Mutations in a nanobody directed at a flavin reductase like domain

A loop lysine, offering both a positive charge and a long hydrocarbon stem, marked the site examined here on the flavin reductase like domain-containing protein from Bacteria candidate phyla. All structures and binding outcomes described below were computed rather than measured.

Target sequence: MKIEVRSNHTRIIHPKHTYLVTSISKDGKGNVCAVAWASPVSHDPPLLMIALQHGHKTTANIKETGIFTINIPSYKLRDQVIAAGTRSGWDVDKIETIPLTFKEGKTGCPVIEECIGWVECTVRDRYRCGDHTVFVGEVISTMAEETHWKGYWDNPEILLHYGGDQFGMGKKT

Starting nanobody sequence: QVQLVESGGGLVQVGGSLRLSCVVSGSTISGRAIGWYRQAPGKRREMVADILTDDRAVYAGSVKGRFTISRDNAKKTSYLQMNNVKPEDTGVYYCRLVNKGVYWGQGTQVTVSS

Predicted structure:
Amino acid sequence: MKIEVRSNHTRIIHPKHTYLVTSISKDGKGNVCAVAWASPVSHDPPLLMIALQHGHKTTANIKETGIFTINIPSYKLRDQVIAAGTRSGWDVDKIETIPLTFKEGKTGCPVIEECIGWVECTVRDRYRCGDHTVFVGEVISTMAEETHWKGYWDNPEILLHYGGDQFGMGKKT
Amino acid sequence: QVQLVESGGGLVQVGGSLRLSCVVSGSTISGRAIGWYRQAPGKRREMVADILTDDRAVYAGSVKGRFTISRDNAKKTSYLQMNNVKPEDTGVYYCRLVNKGVYWGQGTQVTVSS
Repeated sequence: MKIEVRSNHTRIIHPKHTYLVTSISKDGKGNVCAVAWASPVSHDPPLLMIALQHGHKTTANIKETGIFTINIPSYKLRDQVIAAGTRSGWDVDKIETIPLTFKEGKTGCPVIEECIGWVECTVRDRYRCGDHTVFVGEVISTMAEETHWKGYWDNPEILLHYGGDQFGMGKKT
Repeated sequence: QVQLVESGGGLVQVGGSLRLSCVVSGSTISGRAIGWYRQAPGKRREMVADILTDDRAVYAGSVKGRFTISRDNAKKTSYLQMNNVKPEDTGVYYCRLVNKGVYWGQGTQVTVSS
């Protein structure tokens, strides 16, 4: 028997793979945030979307510089993902405080070495969608750990977000 | 102080060509992402062409096959060769460098007339 869901409606499409989105401000200061609201939206050209709250530092950076990276964590990075999602980049320097190794990507946007891969994007479109800004990014460069990639992720242990503070692990069986 | 100065814009007829230049001072460009963006009236600034940190060039779909980005690291200069221009190529063209920050030039106007 099903019940009526009266709040937190968007959680019905969770659990979702949780990513780390990196960005850079015009003065070169990086930031990282946890993002579950991401999706491919076009195969040709290859476009991905992310949805970010209007007031996030990452939202401001991406509006300013037009580049962002979606980094793919394995479940081993659970604590780092939670820290990135629960701290404000306006209040703390997350690049300096979260134990992750940030390197310069091919676009100049930071990438995260411990992630099993990343995709660097340049913003193509932006839409205001309620309390979130949707960025549509055109894929510029995609990197994947050789041992986990064979045209798709070969048995990664991924971090899933259920809602609120509830997380889990996904893996291919 | 990092400074980017674009030149080479102007009036060009449909089907014609222009070459834009961006001279960088106060920074190297070797191993850096450097590229060209444009902004048409009433639109957001969009990527046109970019040379990535691994020296690979990428292009917006609307300019592929018509535009070519290059650079001369010794002269600290990026070039955008615009061939077979179309009315939709009209806009202000900005050079952008990513090197411990994101630096923009002042822009150069390109106007494509029929």

Residues were numbered sequentially along each chain, not by an antibody scheme. The lysine, target K106, initially met L52, T53 and D54 in the binder's CDR2, while CDR1 reached target E104 and T107, and CDR3 lay against target K26, T65 and G108. Each step mutated the working design, meaning the best design up to that point.

The first step, D50W in CDR2, was a predicted gain for binding. The aspartate had made no steady contact with the target, whereas the tryptophan rested against target I67, T107 and I140. Its broad indole ring plausibly suited this largely nonpolar patch better than a short, charged side chain. Elsewhere, binder R96 gained a hydrogen bond to the backbone of target T65, binder V102 shifted its packing from target K26 to I24, and binder R56 and V58 lost contact with target I140. The mutation was carried forward.

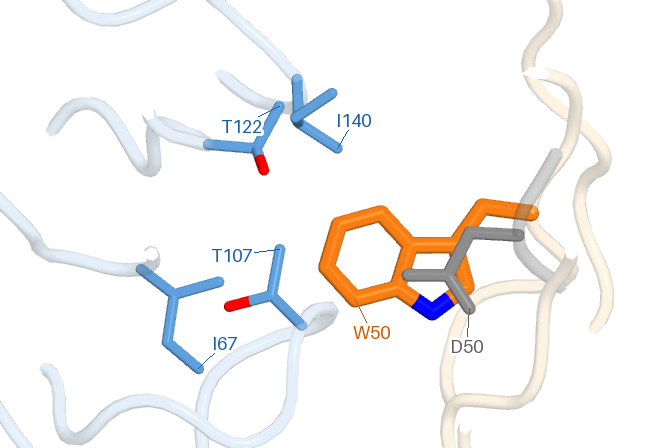
D50W beside target I67, T107, T122 and I140, with the old side chain in gray, the new one in orange and target residues in blue. Only one of the repeated predictions is pictured each time, with dashes for its possible hydrogen bonds; only those that persist from model to model count as bonds in the text.

For G101S in CDR3, the model estimated that binding was greatly diminished. The glycine had only grazed target K26, D27 and G28. The serine hydrogen-bonded to the backbones of K26 and D27 and leaned on D27, so the contacts did not explain the loss. The binder's loop may have needed a backbone shape that glycine adopts most easily, and G101 was retained.

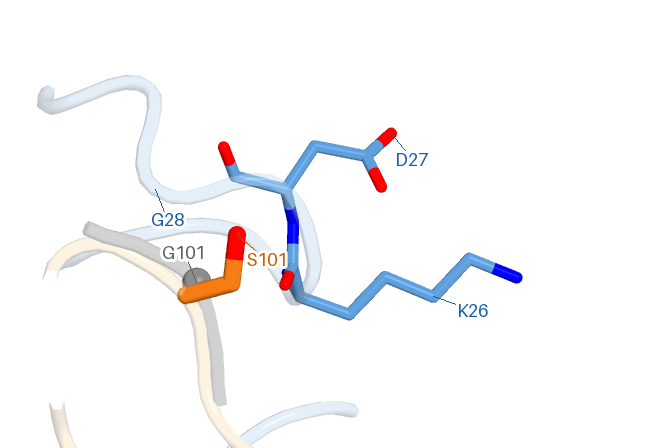
G101S near target K26, D27 and G28.

W50T rendered the modelled binder less sticky toward the target. Threonine kept none of the tryptophan's contacts with target I67, T107 and I140, and binder V102 also came away from target I24. A small uncharged side chain was apparently too short to cover the patch, and the tryptophan stayed.

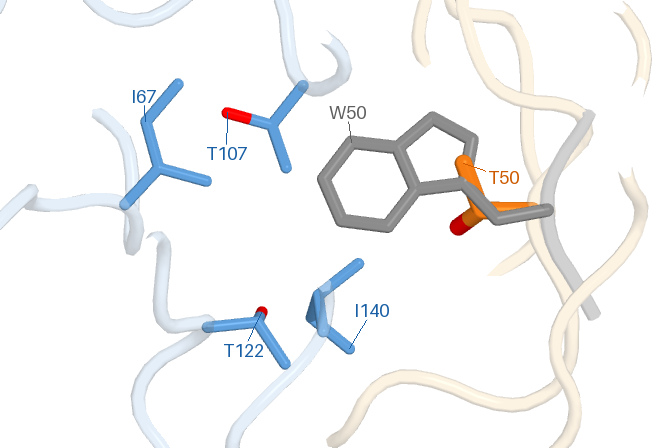
W50T with target I67, T107, T122 and I140.

The next step, R96T in CDR3, registered essentially no change from the working design in predicted binding. The arginine's hydrogen bond to the backbone of target T65 disappeared, the threonine found no lasting partner, and binder V102 lost its contact with target I24. These interactions therefore seemed to bring little net benefit in this setting. The mutation was not adopted.

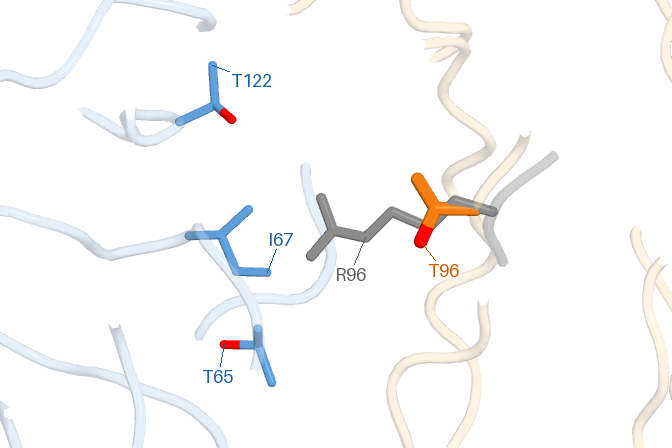
R96T alongside target T65, I67 and T122.

Per the model, R32K in CDR1 enhanced recognition of the target. The arginine had formed a salt bridge with target E104, whereas the lysine, though also positive, scarcely reached that glutamate. Losing a salt bridge would not ordinarily help, and the contacts offered no explanation for the improvement. K32 joined W50 in the working design.

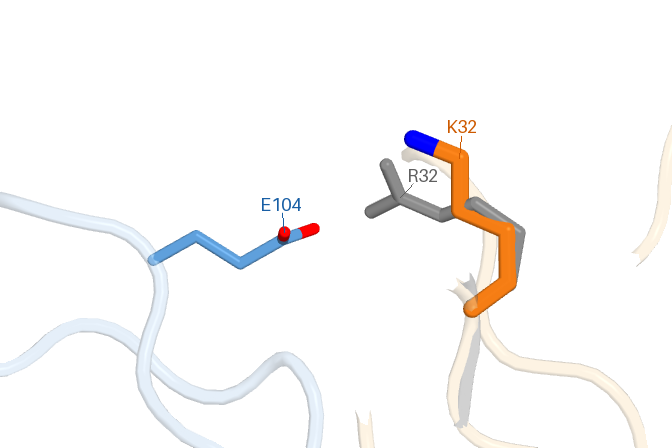
R32K and target E104.

Relative to that working design, D54E in CDR2 made the predicted interaction weaker. Both acids lay against target K106 and formed a salt bridge with it, but with glutamate the neighbouring binder T53 lost its hydrogen bond to the backbone of target G105. The extra methylene may have nudged CDR2 out of position while preserving the charge pair. Aspartate was kept.

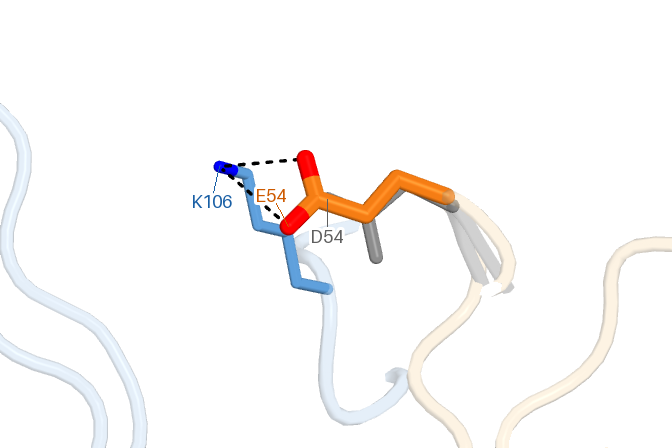
D54E next to target K106.

R96K in CDR3 was, by prediction, a gain for binding. Lysine preserved the arginine's hydrogen bond to the backbone of target T65. Binder framework residue M47 gained a contact with target E138, while binder T53 lost its bond to target G105, which suggested that losing this bond was not the whole explanation for D54E. Because threonine had only matched arginine at position 96, the advantage may have come from keeping the T65 bond with a slimmer charged group. K96 entered the working design.

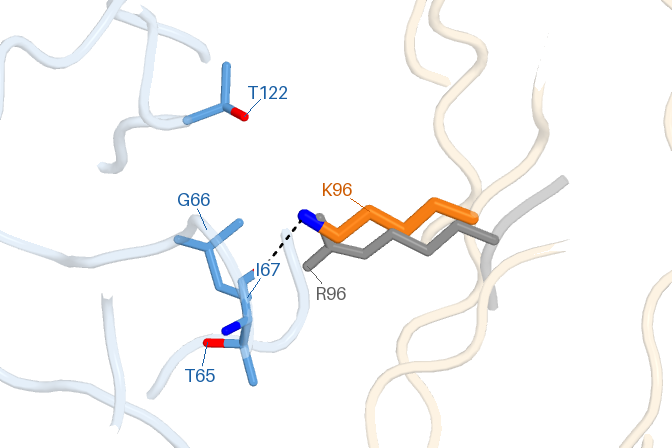
R96K among target T65, G66, I67 and T122.

The model estimated that W50D, which restored the starting residue, sharply diminished binding. Packing against target I67, T107 and I140 vanished. Binder R44 gave up its packing and salt bridge with target D125 and sat near the like-charged target R126, and binder M47 left target E138. New hydrogen bonds from binder T53 and R56 to the backbones of target K106 and I140, respectively, evidently did not compensate. Together with W50T, this pointed to a need for nonpolar bulk here, and W50 remained.

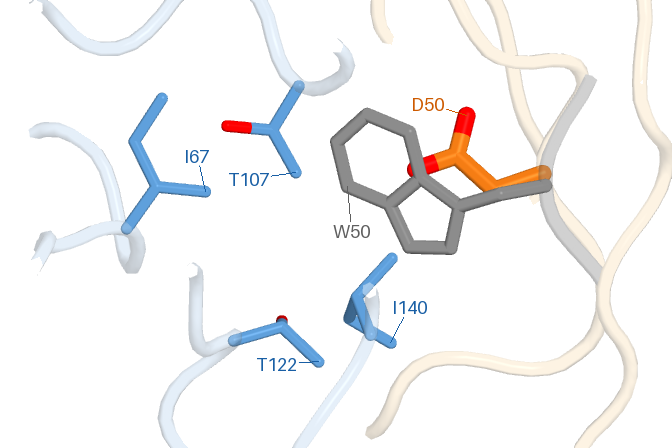
W50D facing target I67, T107, T122 and I140.

V98I in CDR3 left the binder far less sticky toward the target in the prediction. Valine had nestled against target I67, T107 and G108, and isoleucine kept only I67 and G108. The backbone hydrogen bond between binder K100 and target G28 was also lost. One additional carbon may have overfilled a snug space and displaced the loop, so that a normally conservative exchange was costly. The working design kept valine.

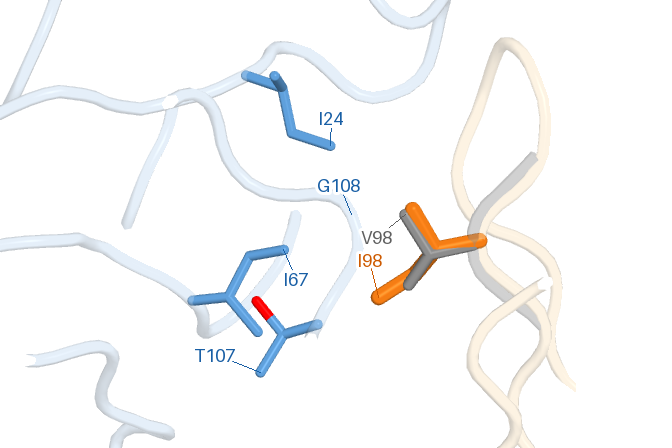
V98I with target I24, I67, T107 and G108.

L52R in CDR2 marked a large regression from the working design in computed binding. Leucine had rested on target K106. With arginine, the binder adopted a different pose, in which the new side chain merely brushed target P46, V139 and I140. A positive charge beside the lysine could have disfavored the earlier arrangement, although the rearrangement made a single cause hard to assign. The mutation was discarded.

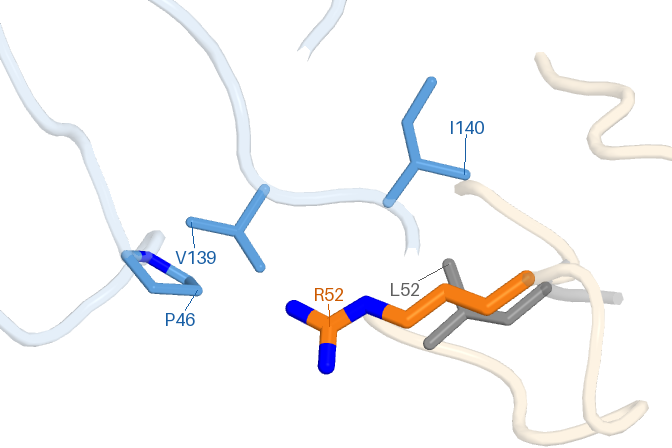
L52R near target P46, V139 and I140, with the old binder laid onto the new pose.

According to the model, L52Y severely impaired recognition of the target. The binder again changed pose, and the tyrosine lay against target I140 rather than K106. Since tyrosine is uncharged, repulsion could not account for both results at this position. More likely, both larger side chains fitted poorly where leucine had met the lysine. L52 was retained.

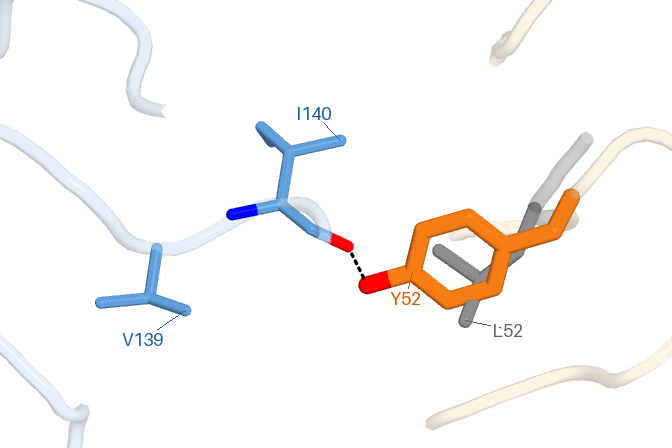
L52Y near target V139 and I140, with the old binder superimposed on the new pose.

Compared with the working design, D54A made the predicted interaction much weaker. Aspartate had supplied both packing and a salt bridge to target K106. The alanine variant could not be placed reliably on the target, so its contacts were unknown. Removal of the negative charge was a plausible cause, and the milder loss with glutamate suggested that charge and length both mattered. D54 stayed in place.

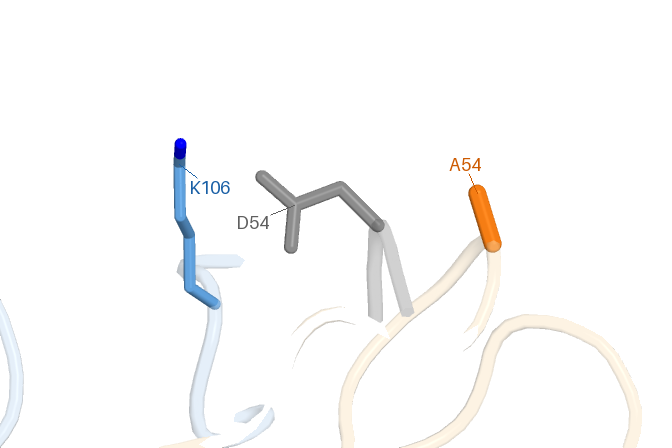
D54A and target K106, with the variant laid onto the earlier design's pose.

G31K in CDR1 was a non-event for predicted binding. Glycine and lysine alike made only glancing contact with target E104. The added positive charge formed no salt bridge with that glutamate, presumably because the side chain lay at the edge of the interface and remained in solvent. The working design was left unchanged.

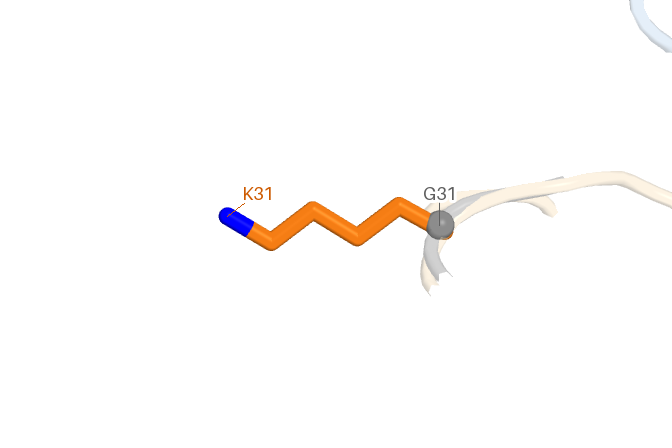
G31K, with no target residue close enough to be drawn.

For V102I in CDR3, the model estimated diminished binding. Isoleucine preserved the valine's backbone hydrogen bond with target K26 and its packing against target T65, but lost contact with target I24. As with V98I, the backbone bond between binder K100 and target G28 disappeared, suggesting that this loop had little room for extra bulk. Valine was retained.

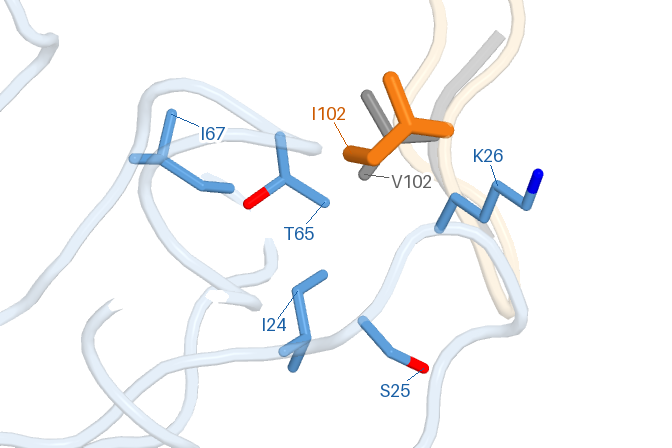
V102I among target I24, S25, K26, T65 and I67.

G101F rendered the modelled binder much less sticky toward the target. Where glycine had skimmed target K26, D27 and G28, phenylalanine pressed against D27, and binder V98 lost its contact with target I67. A small polar residue and a large aromatic one had now both fared badly here, consistent with a need for glycine's backbone freedom or its lack of a side chain. The mutation was not carried forward.

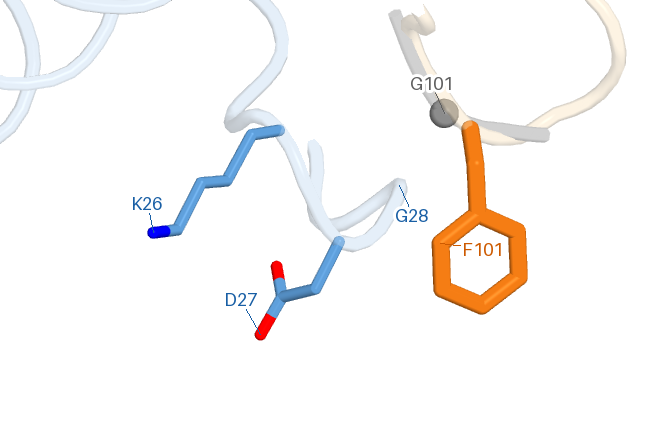
G101F beside target K26, D27 and G28.

The best design overall combined R32K, D50W and R96K. Its predicted binding was far better than that of the starting nanobody, and its interface was modelled with confidence.

Final nanobody sequence: QVQLVESGGGLVQVGGSLRLSCVVSGSTISGKAIGWYRQAPGKRREMVAWILTDDRAVYAGSVKGRFTISRDNAKKTSYLQMNNVKPEDTGVYYCKLVNKGVYWGQGTQVTVSS

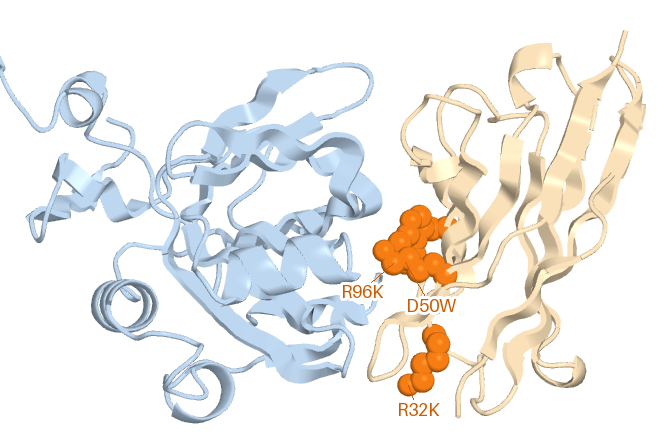
The whole final complex, with the target in pale blue, the binder in pale orange and the side chains changed by R32K, D50W and R96K as orange spheres.

Taken together, the predictions favored a large aromatic side chain, tryptophan, at binder position 50 to cover target I67, T107 and I140. Around target K106, they favored leucine at binder position 52 for packing and the short acid aspartate at 54 for the salt bridge, with binder T53 bonded backbone to backbone between them. In CDR3, they favored compact valines at 98 and 102 and glycine at 101, in a loop that formed backbone hydrogen bonds with target K26 and G28. Lysine was preferred to arginine at binder position 96, where it reached the backbone of target T65, and at 32, where the reason was unclear. Binder framework residues Y37, R44 and M47 added contacts with target T122, D125, E138 and I140, but were never varied.

The changes to avoid, by these predictions, were small polar residues at binder position 50, arginine or tyrosine at 52, a lengthened or missing acid at 54, and extra bulk at 98, 101 or 102. Nonpolar coverage and a close fit appeared to count for more in modelled binding than additional hydrogen bonds.